# Side-chain changes in an antibody Fv against a dinitrogenase cofactor biosynthesis protein

The target was a bacterial dinitrogenase iron-molybdenum cofactor biosynthesis protein.

Target sequence: MKVAVGVNDAGMIASHLGKTKIFLIFSKVGDEVSFVDRRVTDGQHTNHIIDDINDCDAVISGKIGAGMVESLKKINIEAVIQEDIADPFEAVESMKV

Starting Fv, numbered sequentially along each chain: VH: EVQLVQSGAEVKKPGASVKVSCKASGYTFTFYIDHWVRQAPGQGLEWIGGIRSIFGTPKYRRKFQGRVTMTADTSTSTVYMELSSLRSEDTAVYYCTRTEFLEGGQYTDYWGQGTLVTVSS VL: DVQVTQSPSSLSASVGDRVTITCRSSQSLLLANGRNLLSWYLHKPGKAPQLLIYGASNRASGVPDRFSGSGSGTDFTLTISSLQPEDFATYYCLQDGFLPWTFGQGTKVEIK

Backbone model:
Amino acid sequence: MKVAVGVNDAGMIASHLGKTKIFLIFSKVGDEVSFVDRRVTDGQHTNHIIDDINDCDAVISGKIGAGMVESLKKINIEAVIQEDIADPFEAVESMKV
Amino acid sequence: EVQLVQSGAEVKKPGASVKVSCKASGYTFTFYIDHWVRQAPGQGLEWIGGIRSIFGTPKYRRKFQGRVTMTADTSTSTVYMELSSLRSEDTAVYYCTRTEFLEGGQYTDYWGQGTLVTVSS
Amino acid sequence: DVQVTQSPSSLSASVGDRVTITCRSSQSLLLANGRNLLSWYLHKPGKAPQLLIYGASNRASGVPDRFSGSGSGTDFTLTISSLQPEDFATYYCLQDGFLPWTFGQGTKVEIK
């Protein structure tokens, strides 16, 4: 399972997916989580976000707009809203599969 | 480029504690993990634990659980490892290391110069 | 814990020799994305360890082409194609995909 996490400049989970310029990409197999990639996007519009994570099974971010949730669902990407955990590793570890 | 500078050598008695510091300088990416690794005389490298320093979230090798504490002070860019209830077998060179996770799935790491901790009566 | 076992424990070689060191993991280090979470380090007395190979086969920045890594799953190899004077050191494999990190016991490469 490949999971993208939108992060801010401090490496914390970003408050909004739509303004995210950095994605951390993780592999999750059961309880095992490992880093795969760090992707920097220009973050100018929604299409760049989807292009940067289209190989992932899920994306974690703070707020994710309803239109983005629908767009991600159409390409089999689960949108996971995370407002309680700031640590990207912890957020991926805590995911239910 | 990141440089890691550790505190100086220490001599301790059995049962005491030691706290080793590791100060980072230079540019670093925001996604990294700091680790502590030791080498006892005549032995190989041994991982002690790691900390995601921005979050202060440590994980320890089980054999050190209860004796080790790792902390981070992001305002001074310093990571600490404290080892308590020292025994003679804790005599080792202690290294801090930082793993930075880069684009393209690349890694880079930086190592401190090492800190000799000697535990003797 | 995942254990990694190196072979040999030590070897003697001459400058220009091809050197091969193996590392076997107690569990597969291969991720679903095709990455193997195994690293190789060089360590000289009085110096910090130096990363040579990450992800089983990727040379770290500044590492000479004579160093190569191969293998997948549980069996991994570090090869030094033509040993140089600066390559006499102890080499460690590390599995860095599962906590706790675990090092192999080391392979000391000595001048013949």

Nothing was measured in the lab: every structure and every outcome here was computed.

## Light-chain A32D

Light-chain Ala32, in CDR-L1, had no steady contact with the target. Changing it to aspartate strengthened predicted binding, and this mutant became the reference. Asp32 only grazed target Lys2 and Ser27, but heavy-chain Leu102 gained a backbone hydrogen bond to target Arg38, and light-chain Gln27 and Leu31 reached target Glu32 and Val36. A negative charge near the lysine may have helped seat the Fv.

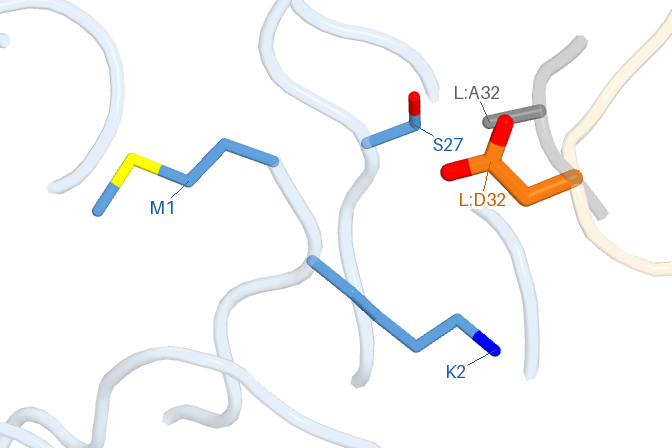
Light-chain A32D near target Met1, Lys2 and Ser27 (blue), with the old side chain (gray) overlaid on the pose of the new (orange). Here and below, any dashes link polar atoms that lie close in one sampled model; only those that persist from model to model count as bonds in the text.

## Heavy-chain R52Y+F101M

Heavy-chain Arg52 formed a salt bridge with target Asp87 and lay against Phe89, while heavy-chain Phe101 touched target Phe35 and Phe89. With R52Y+F101M, expected affinity decreased sharply. No reliable pose emerged, so neither change could be singled out.

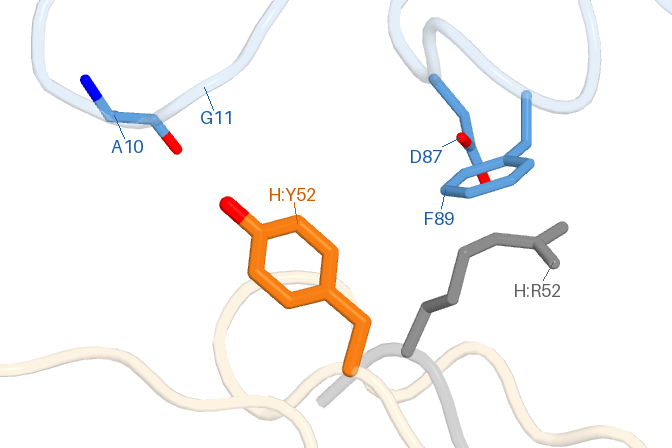
Heavy-chain R52Y overlaid on the reference pose, with target Ala10, Gly11, Asp87 and Phe89.

## Heavy-chain T30N+Y107I

Heavy-chain Thr30 hydrogen-bonded to the backbone of target Asp9 and touched Ala10; heavy-chain Tyr107 made no steady contact. For this mutant, predicted affinity rose, and both changes were kept. Asn30 retained only the Ala10 contact, and Ile107 stayed unengaged. Meanwhile heavy-chain Phe29 reached target Gly11 and Ile22, and heavy-chain Phe101 gained a backbone hydrogen bond to target Arg38, suggesting an indirect benefit from one or both changes.

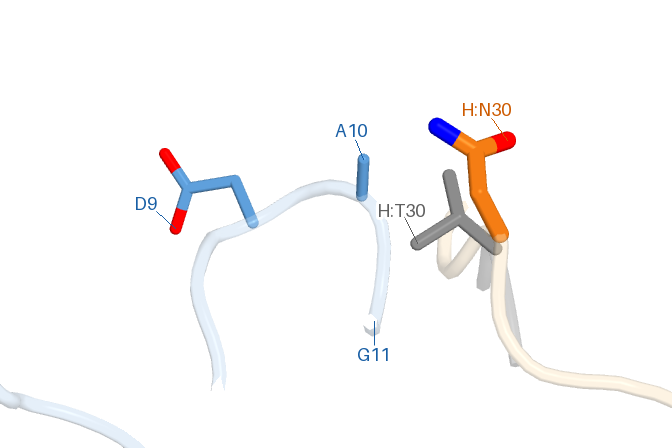
Heavy-chain T30N beside target Asp9, Ala10 and Gly11.

## Heavy-chain L102I

Heavy-chain Leu102 bonded backbone to backbone with target Arg38. Isoleucine here weakened modelled binding. That bond survived, but the one between light-chain Gln27 and target Glu32 disappeared. Branching closer to the backbone may have shifted CDR-H3, although the local contacts offered no explanation.

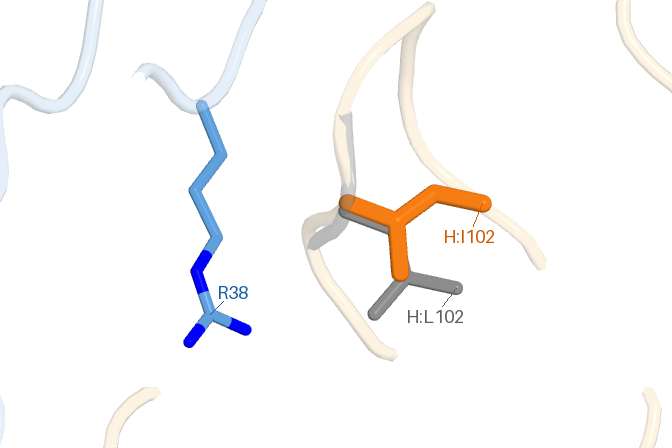
Heavy-chain L102I beside target Arg38.

## Heavy-chain F55H+L102F

Heavy-chain Phe55 nestled against target Met12, Ala86, Asp87 and Pro88, and heavy-chain Leu102 held its backbone bond to target Arg38. When both were changed, expected affinity decreased steeply. The complex could not be placed with confidence. A polar histidine on a largely nonpolar patch or extra bulk in CDR-H3 could have been responsible.

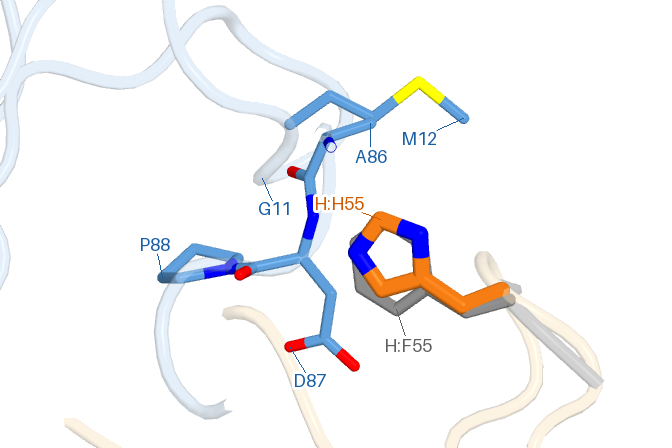
Heavy-chain F55H overlaid on the reference pose, with target Met12, Ala86, Asp87 and Pro88.

## Heavy-chain F101D + light-chain L31Y

Heavy-chain Phe101 lay against target Phe35 and Phe89, with a backbone hydrogen bond to Arg38; light-chain Leu31 touched target Val36. Predicted affinity for this mutant fell far below the reference. There was no trustworthy pose to inspect. A carboxylate beside two aromatic rings would plausibly be costly, but the tyrosine may also have contributed.

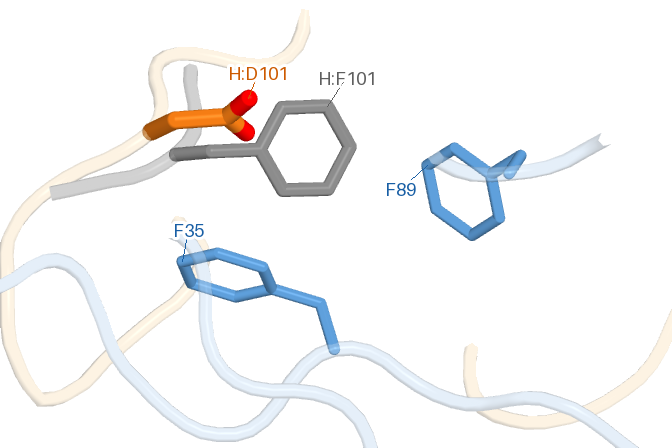
Heavy-chain F101D overlaid on the reference pose, with target Phe35 and Phe89.

## Heavy-chain R52Y

Heavy-chain Arg52, the partner of target Asp87 and Phe89, was now changed alone. Tyrosine greatly weakened predicted binding. It still touched Asp87 but lost the salt bridge and the Phe89 contact, and heavy-chain Phe29 and Phe101 lost their links to target Gly11 and Arg38. The site probably needed arginine's charge and reach, and this change could have sufficed to sink R52Y+F101M.

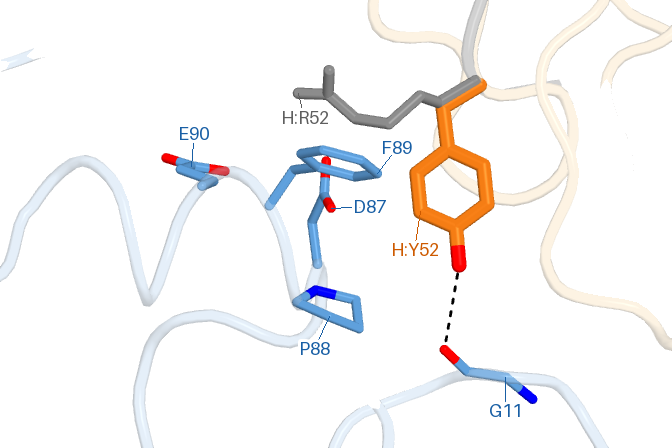
Heavy-chain R52Y among target Asp87, Pro88, Phe89 and Glu90.

## Heavy-chain F29S + light-chain N33E

Heavy-chain Phe29 contacted target Gly11, Ile22 and Arg38, and light-chain Asn33 rested on target Val36. With both changes, expected affinity increased, giving a new reference. Ser29 merely brushed Arg38, while Glu33 kept Val36 and formed a salt bridge with target Lys2, despite nearby target Asp55. Heavy-chain Asn30 bonded to the backbone of target Asp9, and heavy-chain Phe31 traded target Pro88 and Phe89 for Val7 and Ile22. The charge pair, the resettled CDR-H1 or both may have helped.

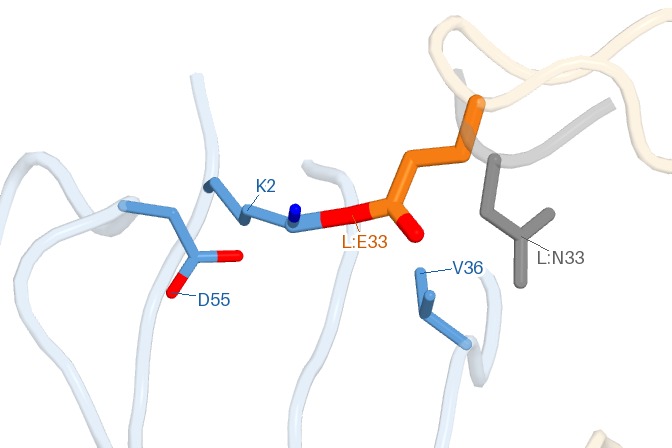
Light-chain N33E with target Lys2, Val36 and Asp55.

## Heavy-chain P58T

Heavy-chain Pro58 had no lasting contact with the target. For P58T, predicted affinity stayed about level, and the reference was retained. Thr58 was equally unengaged, and a new hydrogen bond from heavy-chain Thr57 to target Asp87 apparently added little.

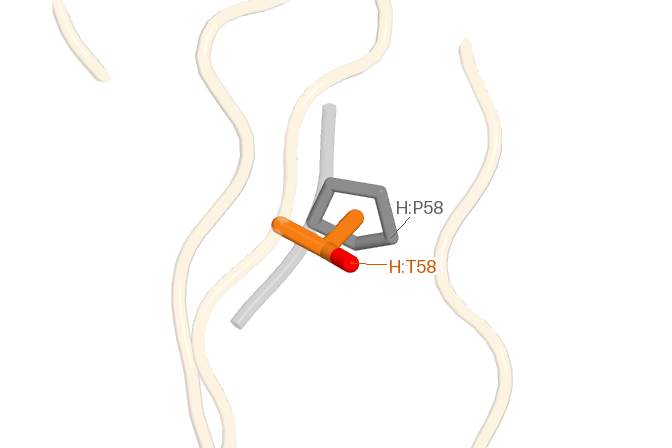
Heavy-chain P58T, with no target residue near enough to draw.

## Heavy-chain N30T + light-chain R35Y

Heavy-chain Asn30 bonded to the backbone of target Asp9 and touched Ala10; light-chain Arg35 bonded to the backbone of target Val36. Together the changes weakened modelled binding. Thr30 preserved both contacts, whereas Tyr35 leaned on Val36 and bonded to the backbone of target Phe35 instead. Losing the arginine's charge may have mattered, but neither change was tested alone.

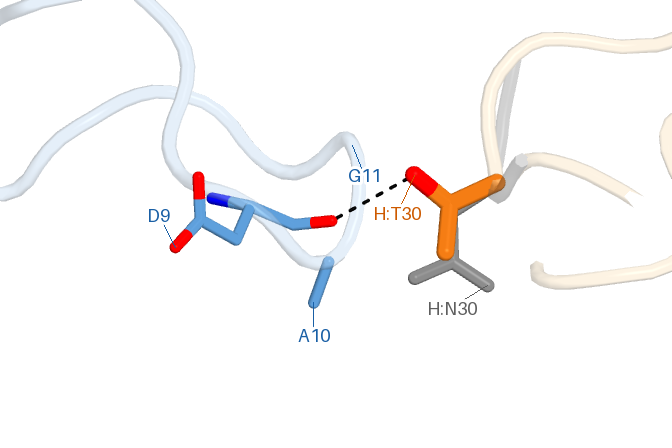
Heavy-chain N30T beside target Asp9, Ala10 and Gly11.

## Heavy-chain N30D+E103A

Heavy-chain Asn30 engaged target Asp9 and Ala10, while heavy-chain Glu103 only skimmed target Asp37 and Arg38. With N30D+E103A, expected affinity decreased greatly. Asp30 lost the hydrogen bond, Ala103 remained marginal, and heavy-chain Phe31 left target Val7, Ile22 and Arg38 for Phe89. Repulsion between Asp30 and target Asp9 seemed a likely cause, though E103A could not be excluded.

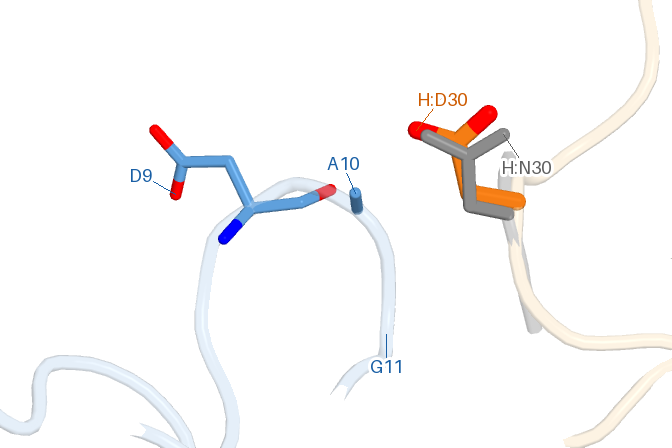
Heavy-chain N30D beside target Asp9, Ala10 and Gly11.

## Heavy-chain F55Y

Heavy-chain Phe55 covered target Met12, Ala86, Asp87 and Pro88. For the tyrosine mutant, predicted affinity fell. Tyr55 kept all that packing and even added hydrogen bonds to the backbone of target Gly11 and Met12. Perhaps these did not repay the cost of stripping water from the hydroxyl.

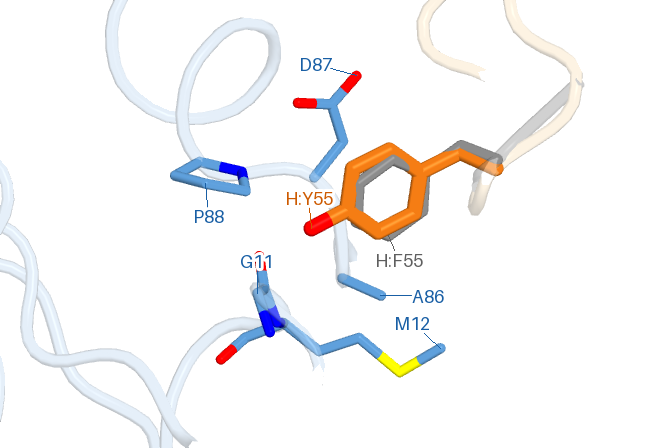
Heavy-chain F55Y with target Gly11, Met12, Ala86, Asp87 and Pro88.

## Heavy-chain F31W

Heavy-chain Phe31 sat among target Val7, Gly11, Ile22, Leu24 and Arg38. Tryptophan here weakened computed binding. It lost Ile22 and kept the rest, while light-chain Asp32 closed onto target Lys2. The larger ring probably fitted this hydrophobic site less well.

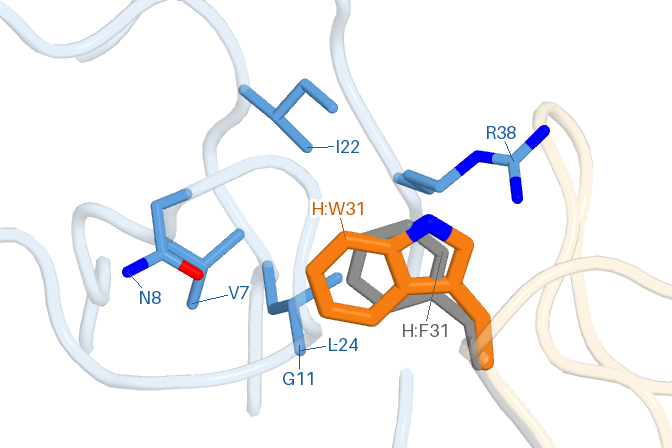
Heavy-chain F31W among target Val7, Gly11, Ile22, Leu24 and Arg38.

## Heavy-chain I33T

Heavy-chain Ile33 rested against target Phe89. With threonine in its place, expected affinity increased, and the change was carried forward. Thr33 made no steady contact and nothing was gained elsewhere, so the contacts left this improvement unexplained.

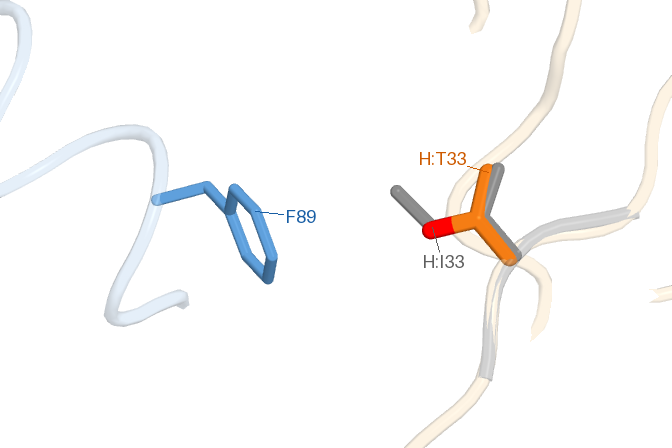
Heavy-chain I33T beside target Phe89.

## Heavy-chain F55N

Heavy-chain Phe55 still lay across target Met12 and Ala86 through Pro88. For F55N, predicted affinity fell sharply. Asn55 abandoned that patch for a hydrogen bond to target Glu90. Heavy-chain Arg52 and Ile54 picked up some packing, but heavy-chain Phe101 lost its bond to target Arg38. As with tyrosine, polar bonding seemed a poor substitute for a plain nonpolar ring.

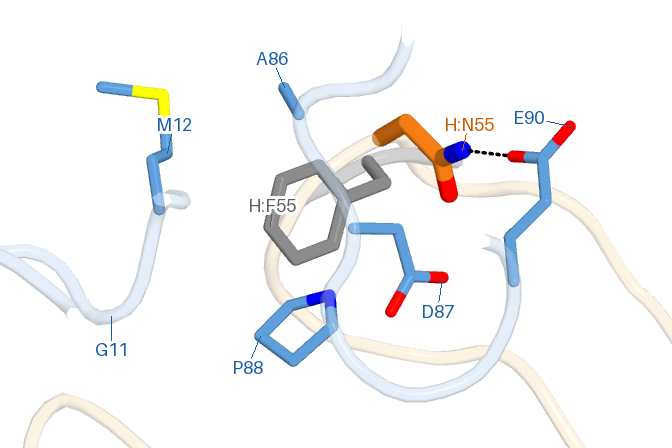
Heavy-chain F55N with target Met12, Ala86, Asp87, Pro88 and Glu90.

## The final design and what the target wants

The best design combined heavy-chain F29S+T30N+I33T+Y107I with light-chain A32D+N33E. It was predicted to bind far better than the start, with a confidently modelled interface.

Final sequence: VH: EVQLVQSGAEVKKPGASVKVSCKASGYTSNFYTDHWVRQAPGQGLEWIGGIRSIFGTPKYRRKFQGRVTMTADTSTSTVYMELSSLRSEDTAVYYCTRTEFLEGGQITDYWGQGTLVTVSS VL: DVQVTQSPSSLSASVGDRVTITCRSSQSLLLDEGRNLLSWYLHKPGKAPQLLIYGASNRASGVPDRFSGSGSGTDFTLTISSLQPEDFATYYCLQDGFLPWTFGQGTKVEIK

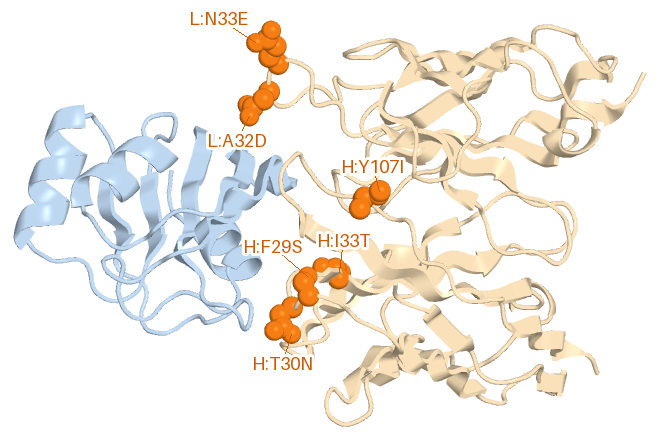
The whole final complex, with the target pale blue, the binder pale orange and the changed side chains as orange spheres.

The predictions favored an interface carried mainly by the heavy chain. Phenylalanine suited three nonpolar sites: heavy-chain position 31 against target Val7, Ile22 and Leu24, position 55 against target Met12 and Pro88, and position 101 against target Phe35 and Phe89, though the last was never changed alone. Heavy-chain position 52 favored arginine opposite target Asp87, and position 30 a neutral hydrogen-bonding side chain beside target Asp9. The CDR-H3 backbone bonded to target Asp37 and Arg38.

Heavy-chain Lys59 and light-chain Arg35 supplied salt bridges to target Glu93 and Asp37, while light-chain Leu31, Gly97 and Phe98 lined target Glu32 and Ser34. Acidic residues at light-chain positions 32 and 33 accompanied gains, although target Lys2 was not among the final contacts. Small polar residues at heavy-chain positions 29 and 33 accompanied gains too.

The predictions argued against enlarging heavy-chain Phe31, making heavy-chain Phe55 more polar, trading heavy-chain Arg52 for tyrosine, putting isoleucine at heavy-chain position 102 and, less certainly, placing an acid beside target Asp9 or Phe35. They favored keeping well-fitted rings and the salt bridge to target Asp87 over simply adding hydrogen bonds.